The target is a translation elongation factor EFTu-like domain-containing protein.

Target sequence: MEEEIGKITHYFSKISVGVIEIEKGELRVGDTIHIKGHTTDLYQKVGSLQVEHQPVEMIKAGEQAGLKVEGPVREHDRVFKVIGEEPD

Starting minibinder sequence: RLSAAFKVEARRQRGNDYIEAVVRDPDGTRIRLRAERDGGWMRLSVAATEAGRRFARWLSERLRVRVIEVVRGDRLYLLMRAEYLDRLVEVLQ

Predicted structure:
Amino acid sequence: MEEEIGKITHYFSKISVGVIEIEKGELRVGDTIHIKGHTTDLYQKVGSLQVEHQPVEMIKAGEQAGLKVEGPVREHDRVFKVIGEEPD
Amino acid sequence: RLSAAFKVEARRQRGNDYIEAVVRDPDGTRIRLRAERDGGWMRLSVAATEAGRRFARWLSERLRVRVIEVVRGDRLYLLMRAEYLDRLVEVLQ
């Protein structure tokens, strides 16, 4: 089960970092996300959430963070939080 | 006070796409930075050292804009919207 929480606003391919903007709900380190777009279909855990000065444990609606992505993403890709299903 | 500020020793710029600079901190340590445009964003990098982190803090305070900080390998990256380029150039004068 997945809930849409936000979108990718930029991808720095040279350092494999995507900028995520949260539109609703929250995202925590350790969550599993599904990034979907026309050319993107990527599941990954959130290893860290990077903001100014120090990493944070969570971000919520209205906030942005950088996160390392395991594959290419595109601006406007949608980001879904995977809820309770990754392991059984 | 401001005597603890960083001083730019060299700067090279190619339009709005690229800035390279060497700055010196108050202790005399040199920090090489590069900033490259990446779409609507700018990616600035310095060595991920104590001196580099101090520079990043100093720069962030001067820019007064939201900057995303990411460490990757031995590099510290500051990621910001490209629209803040003029402010970056002004700070690095």
């Amino acid at each position: 089960m997945e809930e849409e929480i936000g979108k990718i606003t930029h991808y720095f391919s040279k350092i494999s970092v995507g900028v995520i903007e949260i539109e609703k709900g929250e995202l925590r380190v350790g969550d599993t996300i599904h990034i979907k777009g026309h050319t993107t279909d990527l599941y990954q855990k959130v290893g860290s959430l990077q903001v100014e000065h120090q990493p944070v444990e969570m971000i919520k609606a209205g906030e942005q963070a950088g996160l390392k992505v395991e594959g290419p993403v595109r601006e406007h890709d949608r980001v879904f939080k995977v809820i309770g299903e990754e392991p059984d | 006070r401001l005597s603890a500020a960083f001083k730019v020793e060299a700067r090279r710029q190619r339009g709005n796409d690229y800035i390279e600079a060497v700055v010196r901190d108050p202790d005399g340590t040199r920090i090489r930075l590069r900033a490259e445009r990446d779409g609507g964003w700018m990616r600035l990098s310095v060595a991920a050292t104590e001196a580099g982190r101090r520079f990043a803090r100093w720069l962030s305070e001067r820019l007064r804009v939201r900057v995303i900080e990411v460490v990757r390998g031995d590099r510290l990256y500051l990621l910001m919207r490209a629209e803040y380029l003029d402010r970056l150039v002004e700070v690095l004068q």

All structures and outcomes here are computed predictions, and none has been measured in an experiment.

## Candidate 1

Problem: Is the S60R/I68Q variant predicted to hold the target as well as the starting design?

Solution: No, far less well. The binder's Ser60, in helix 1, only grazes target His53, while its Ile68, in strand 5, packs against target Val19, Gln50 and Ala65. With arginine and glutamine there, no reliable bound arrangement emerges, and either substitution could be responsible.

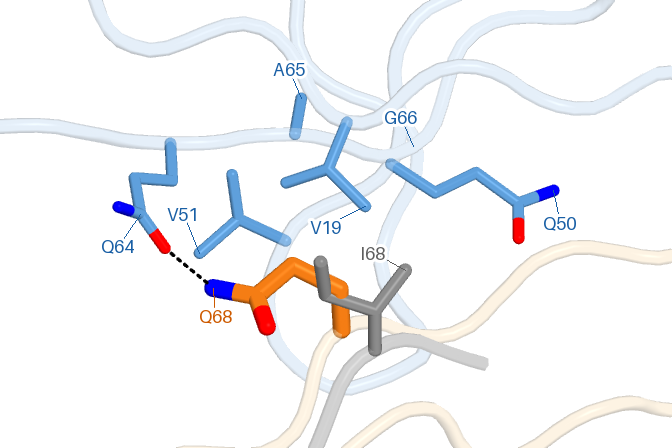
I68Q near target Val19, Gln50 and Ala65, with the old side chain gray, the new one orange and target residues blue. Only one of the repeated predictions is pictured each time, with dashes for its possible hydrogen bonds; the text follows the consensus of the predictions, so the two can differ.

## Candidate 2

Problem: Can I68Q alone be regarded as beneficial for predicted engagement?

Solution: No, it is highly detrimental, and enough by itself to leave the complex uncertain. Glutamine puts a polar amide where isoleucine meets the target's nonpolar Val19 and Ala65, probably a poor place to satisfy its hydrogen bonds.

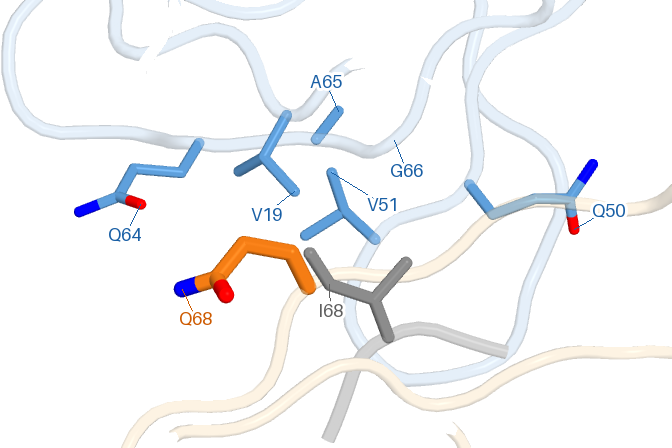
I68Q beside target Val19, Gln50 and Ala65.

## Candidate 3

Problem: Would R43H/V65H be expected to bind more weakly than the starting design, or more strongly?

Solution: Probably neither. In binder strand 4, His43 keeps arginine's packing on target Phe12 and Ile15 but loses its contact and charge clash with Lys14. Binder loop residue 65 gives up a glancing touch on target Glu52. New contacts from binder Arg53 and Ala56 may offset losses along strand 5. The starting design stays.

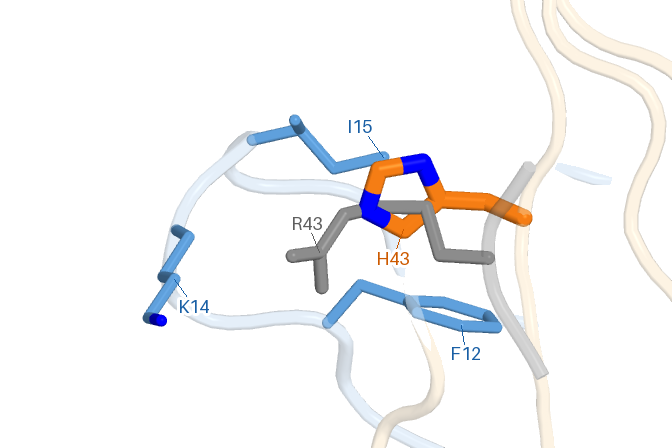
R43H beside target Phe12, Lys14 and Ile15.

## Candidate 4

Problem: Does the R72Q variant hold the target as well as before in the prediction?

Solution: Yes, and even better, so it becomes the best design so far. In binder strand 5, arginine and glutamine both pack on target Ile15 and hydrogen-bond to its backbone, so the contacts do not explain the gain. Shedding a positive charge near target Lys14 and Lys68 may help.

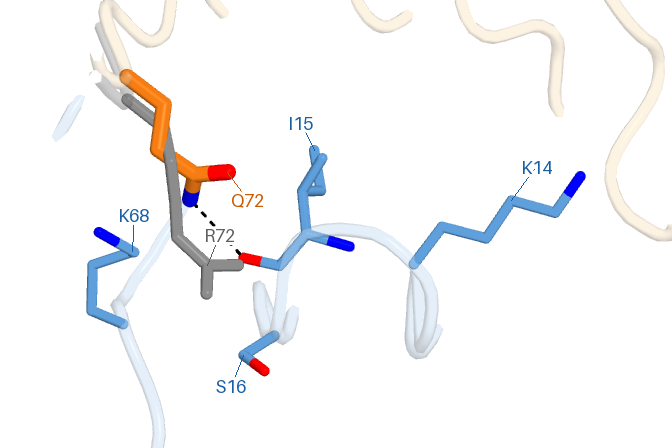
R72Q among target Lys14, Ile15, Ser16 and Lys68.

## Candidate 5

Problem: Can S60Y/E69G/L79R be considered helpful for modelled engagement?

Solution: No, it is very harmful, and the binder finds no dependable placement. Binder Ser60 has no steady contact, but Glu69 pairs its backbone with target Val51, and Leu79, in strand 6, packs on target Phe12 and Ile15. Glycine may loosen the paired strand and arginine may bring charge into a greasy patch, though neither is tested alone.

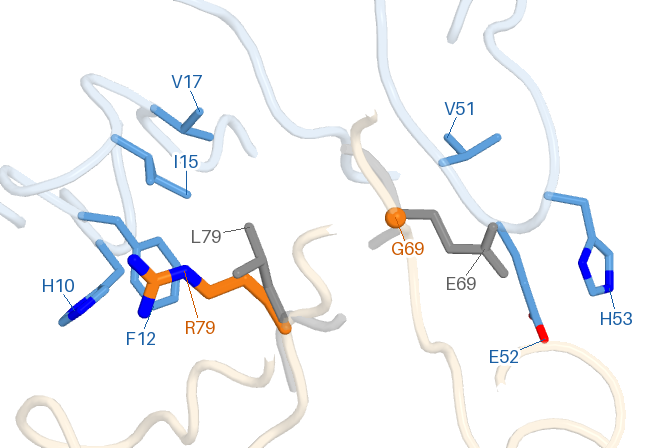
L79R and E69G, laid onto the earlier design's pose, near target Phe12, Ile15, Val51 and His53.

## Candidate 6

Problem: Would I68H/E69K bind more weakly or more strongly than the best design so far?

Solution: Far more weakly, the prediction suggests, with no credible docking. Histidine puts a polar ring where binder Ile68 meets target Val19, Gln50, Ala65 and Gly66. Lysine reverses the charge of binder Glu69, which lies against target Glu52 and His53. The result echoes I68Q, although either substitution may contribute.

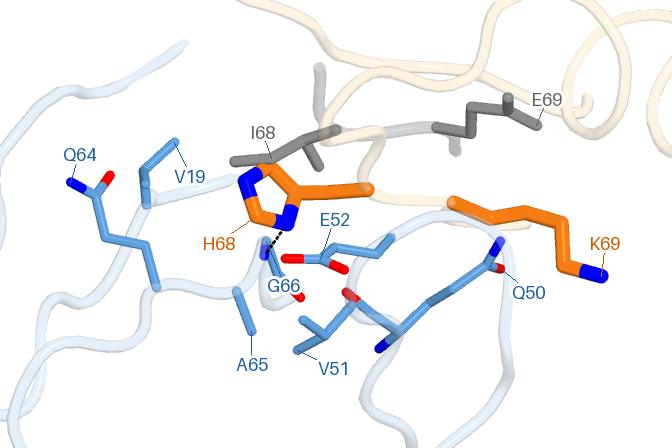
I68H and E69K near target Val19, Val51, Glu52 and Ala65.

## Candidate 7

Problem: Is V70I/Q72W expected to hold the target as well as the best design so far?

Solution: No, much less well. In binder strand 5, Ile70 retains valine's packing on target Val17 and Gln50. Trp72 lies against target Lys68, giving up glutamine's packing and hydrogen bond at Ile15, and binder Glu69 leaves target Glu52. The lost Ile15 anchor is a plausible cause, but the extra bulk at 70 could also matter.

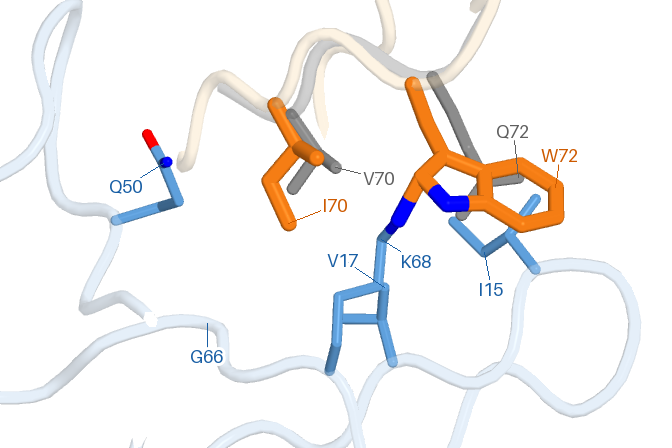
V70I and Q72W near target Ile15, Val17, Gln50 and Lys68.

## Candidate 8

Problem: Can R64G/V71P/L85V be regarded as beneficial for computed engagement?

Solution: Yes, it is beneficial, and this becomes the best design so far. Binder positions 64, in a loop, and 85, in helix 2, make no steady contact before or after. Pro71, in strand 5, just brushes target Gln50, and binder Glu69 stops packing on target Glu52. These contacts leave the gain unexplained.

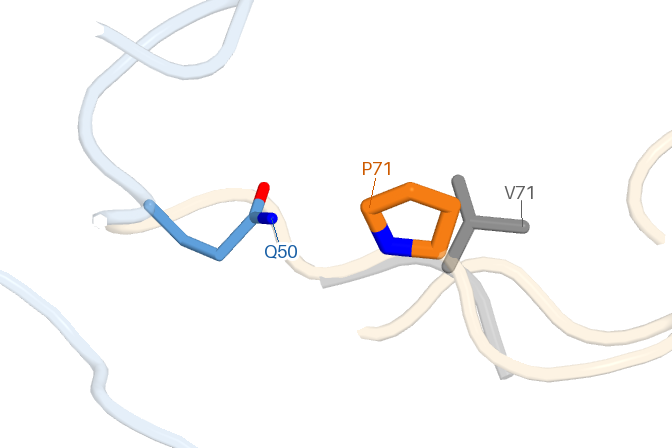
V71P beside target Gln50.

## Candidate 9

Problem: Would R66K/V67Y be modelled as a weaker or stronger binder than the best design so far?

Solution: Stronger, most likely, and both loop substitutions are carried forward. Binder Val67 only skims target Val51 and Glu52, whereas Tyr67 packs on Glu52, bonds to it through the backbone and hydrogen-bonds to His53. Binder residue 66 trades packing on target Gln64 for a faint touch on Glu52, and binder Glu36 loses a salt bridge to target Lys14. Tyrosine's reach may explain the gain, though it is not isolated.

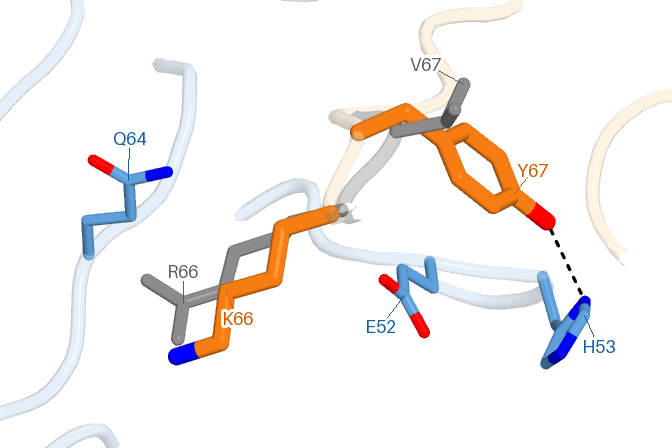
V67Y and R66K near target Glu52, His53 and Gln64.

## Candidate 10

Problem: Does I68Q/E69F/P71S keep the predicted hold of the best design so far?

Solution: No, it falls far short, with no trustworthy bound structure. Phenylalanine adds bulk where binder Glu69 meets target Val51 and His53, and serine replaces the peripheral Pro71. Since I68Q alone disrupts the starting design, a polar group against target Val19 and Ala65 could suffice here too.

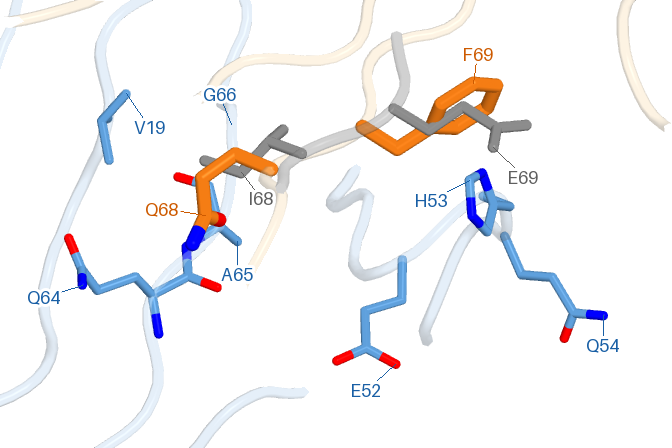
I68Q and E69F near target Val19, Glu52, His53 and Ala65.

## Candidate 11

Problem: Can R43Y/K66Y/Y77E be counted as favorable for predicted engagement?

Solution: No, it is strongly unfavorable. Binder Tyr43 keeps target Phe12 and Ile15 but leaves Lys14, and Tyr66 packs on target Glu52. In strand 6, Glu77 still meets target Ile15, with a charged group replacing an aromatic ring. Meanwhile binder Ile68 loses target Val19 and Gln50, and Tyr67 loses its bond to target His53. That loosening may underlie the drop, but no single substitution can be blamed.

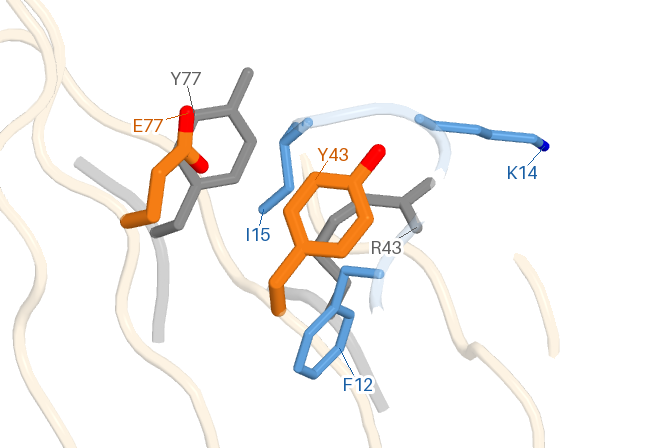
R43Y and Y77E beside target Phe12, Lys14 and Ile15.

## Candidate 12

Problem: Would E83K/Y84H weaken or strengthen predicted binding relative to the best design so far?

Solution: Probably neither, and it is not kept. These binder loop positions make no steady target contact in either form, which may be why even a charge reversal passes unnoticed.

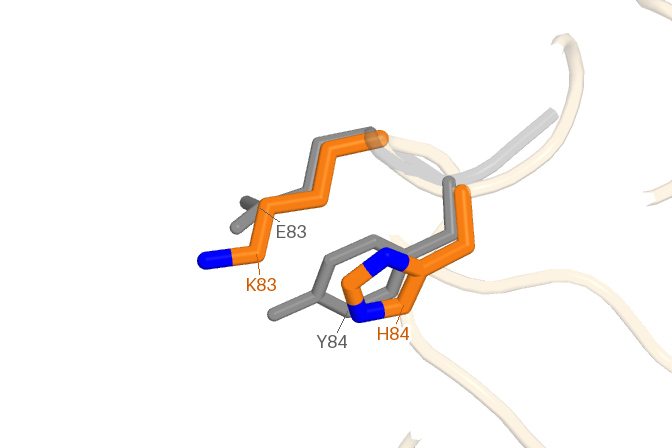
E83K and Y84H, with no target residue close enough to draw.

## Candidate 13

Problem: Is Y67E/P71S modelled to hold on as well as the best design so far?

Solution: No, it holds far less well. Binder Glu67 still hydrogen-bonds to target Glu52 and His53, but its packing moves from Glu52 to His53, and Ser71 loses proline's light touch on target Gln50. Binder Glu69 switches its backbone partner from target Val51 to Glu52, and Ile68 leaves target Ala65. The shifted pairing, or an added acid near Glu52, may be the cost.

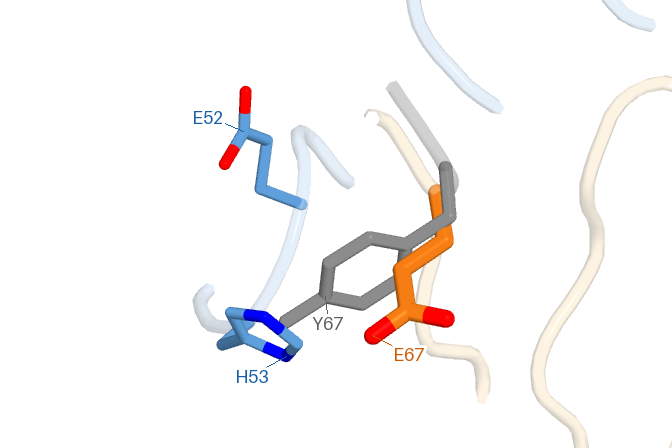
Y67E beside target Glu52 and His53.

## Candidate 14

Problem: Can G40D/R43M be regarded as beneficial for modelled engagement?

Solution: No, it is inconsequential and is not adopted. Binder loop residue 40 only skirts target His10 either way. Met43 preserves arginine's packing on target Phe12, Lys14 and Ile15 without the charge clash. Binder Glu36 regains its salt bridge to Lys14, while Ile68 loses target Ala65. Packing appears to matter more than charge at 43.

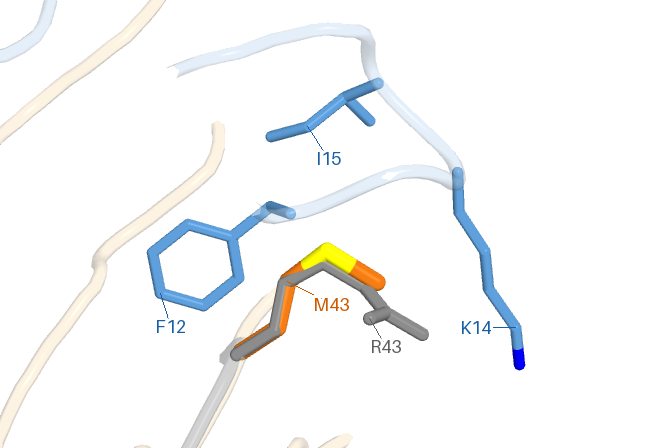
R43M against target Phe12, Lys14 and Ile15.

## Candidate 15

Problem: Would A4D be expected to bind more weakly or more strongly than the best design so far?

Solution: Roughly equally, so alanine stays. Neither side chain at this binder loop position steadily touches the target, and the added charge presumably sits in water.

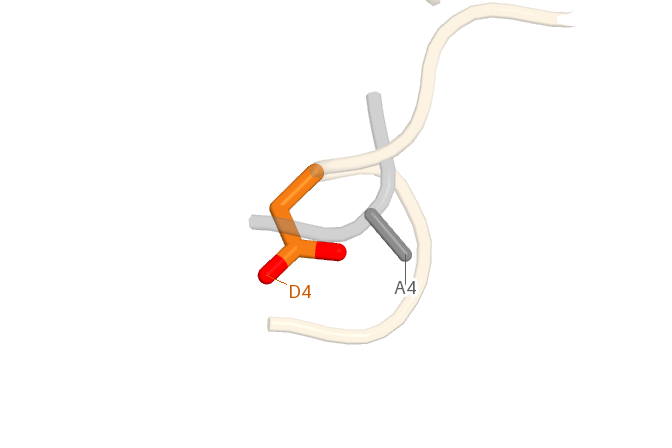
A4D, with the old binder laid onto the new pose and no target residue close enough to draw.

## Candidate 16

Problem: Does W41F/Y67W/E69D hold the target as well as the best design so far in the prediction?

Solution: No, much less well, and its placement becomes uncertain. Phenylalanine shrinks the ring of binder Trp41, which spans target His10, Phe12 and Val19 from strand 4. Tryptophan enlarges binder residue 67 and removes its hydroxyl near target His53, while aspartate shortens residue 69 and favors strands less. Each looks conservative, but their separate effects are unknown.

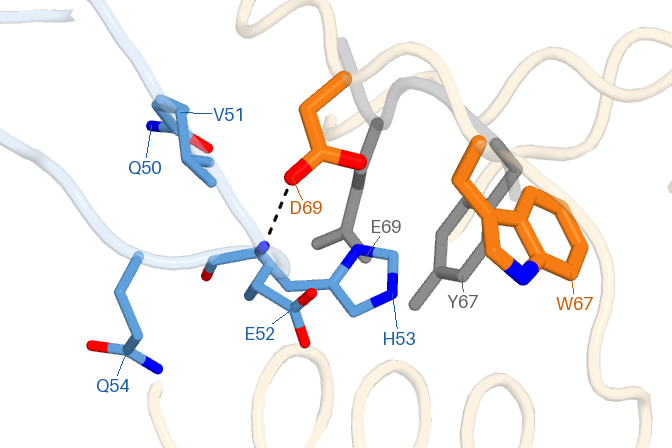
E69D and Y67W near target Val51, Glu52 and His53.

## Candidate 17

Problem: Can D38V/I68H be considered an aid to predicted engagement?

Solution: No, it is severely detrimental, leaving no convincing complex. Binder Asp38, in strand 3, packs on target Phe12 and hydrogen-bonds to His10 through both backbone and side chain, and valine cannot supply the side-chain bond. His68 again brings polarity to the site by target Val19 and Ala65. Either change could be responsible.

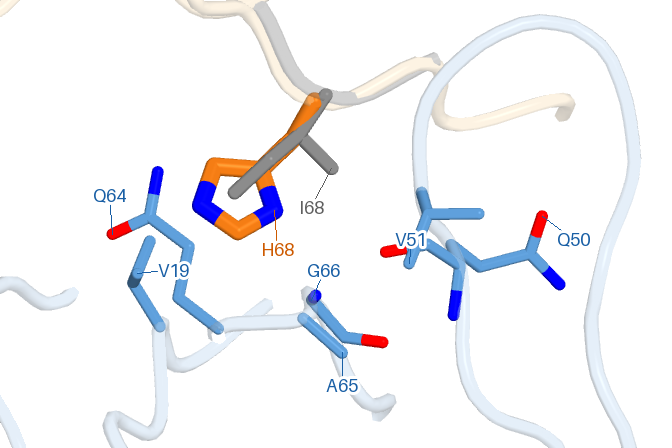
I68H, laid onto the earlier design's pose, near target Val19, Gln50 and Ala65.

## Candidate 18

Problem: Would R43M/E69V be a weaker or stronger predicted binder than the best design so far?

Solution: Probably neither, and it is not kept. Binder Met43 again preserves arginine's packing. Val69 keeps the backbone pairing with target Val51 and packs on Glu52 in place of His53. Binder Tyr67 and Ile68 lose some contacts, while Glu36 and Lys66 gain contacts with target Lys14 and Glu52, respectively. Valine suits strands, which may explain why it is tolerated.

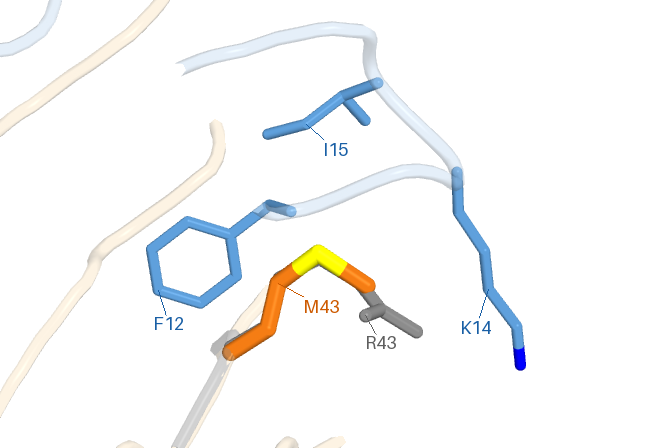
R43M beside target Phe12, Lys14 and Ile15.

## The resulting design

The best design overall is candidate 9, carrying R64G/R66K/V67Y/V71P/R72Q/L85V. It is predicted to bind far better than the start, with a confidently modelled interface.

Final sequence: RLSAAFKVEARRQRGNDYIEAVVRDPDGTRIRLRAERDGGWMRLSVAATEAGRRFARWLSERLGVKYIEVPQGDRLYLLMRAEYVDRLVEVLQ

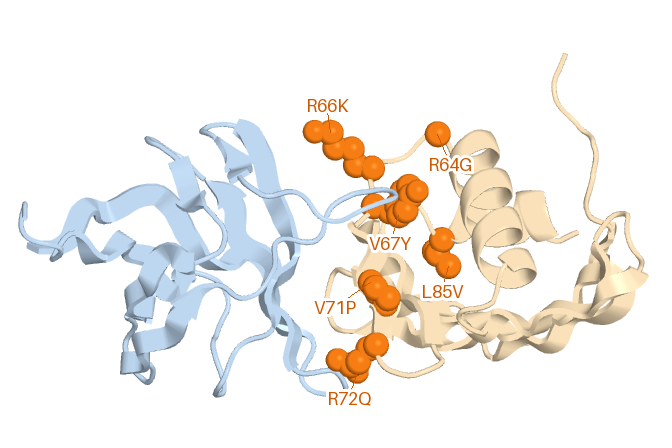
The whole final complex, with the target pale blue, the binder pale orange and side chains that differ from the start as orange spheres.

## What the predictions favor

The predictions favor a binder strand paired with target Val51 through the backbone of position 69, where glutamate or valine serves. Beside it, they favor nonpolar Ile68 against target Val19 and Ala65. This is the clearest lesson: glutamine alone there is very damaging, and both histidine variants also fare badly.

The best design covers the target's Phe12, Ile15, Val17 and Val19 surface with binder Trp41, Val70, Tyr77 and Leu79, while Asp38 hydrogen-bonds to target His10. Variants changing these residues all do poorly, though always with other substitutions present. Binder position 43 accepts arginine, histidine or methionine packing on target Phe12 and Ile15.

At the edges, the predictions favor neutral Gln72 bonding to the backbone of target Ile15 and, less certainly, Tyr67 reaching target Glu52 and His53. They argue against polarity at binder position 68 and, more tentatively, against charge at 77 or 79, a bulky ring at 72, an acid at 67 and anything that shifts the strand pairing.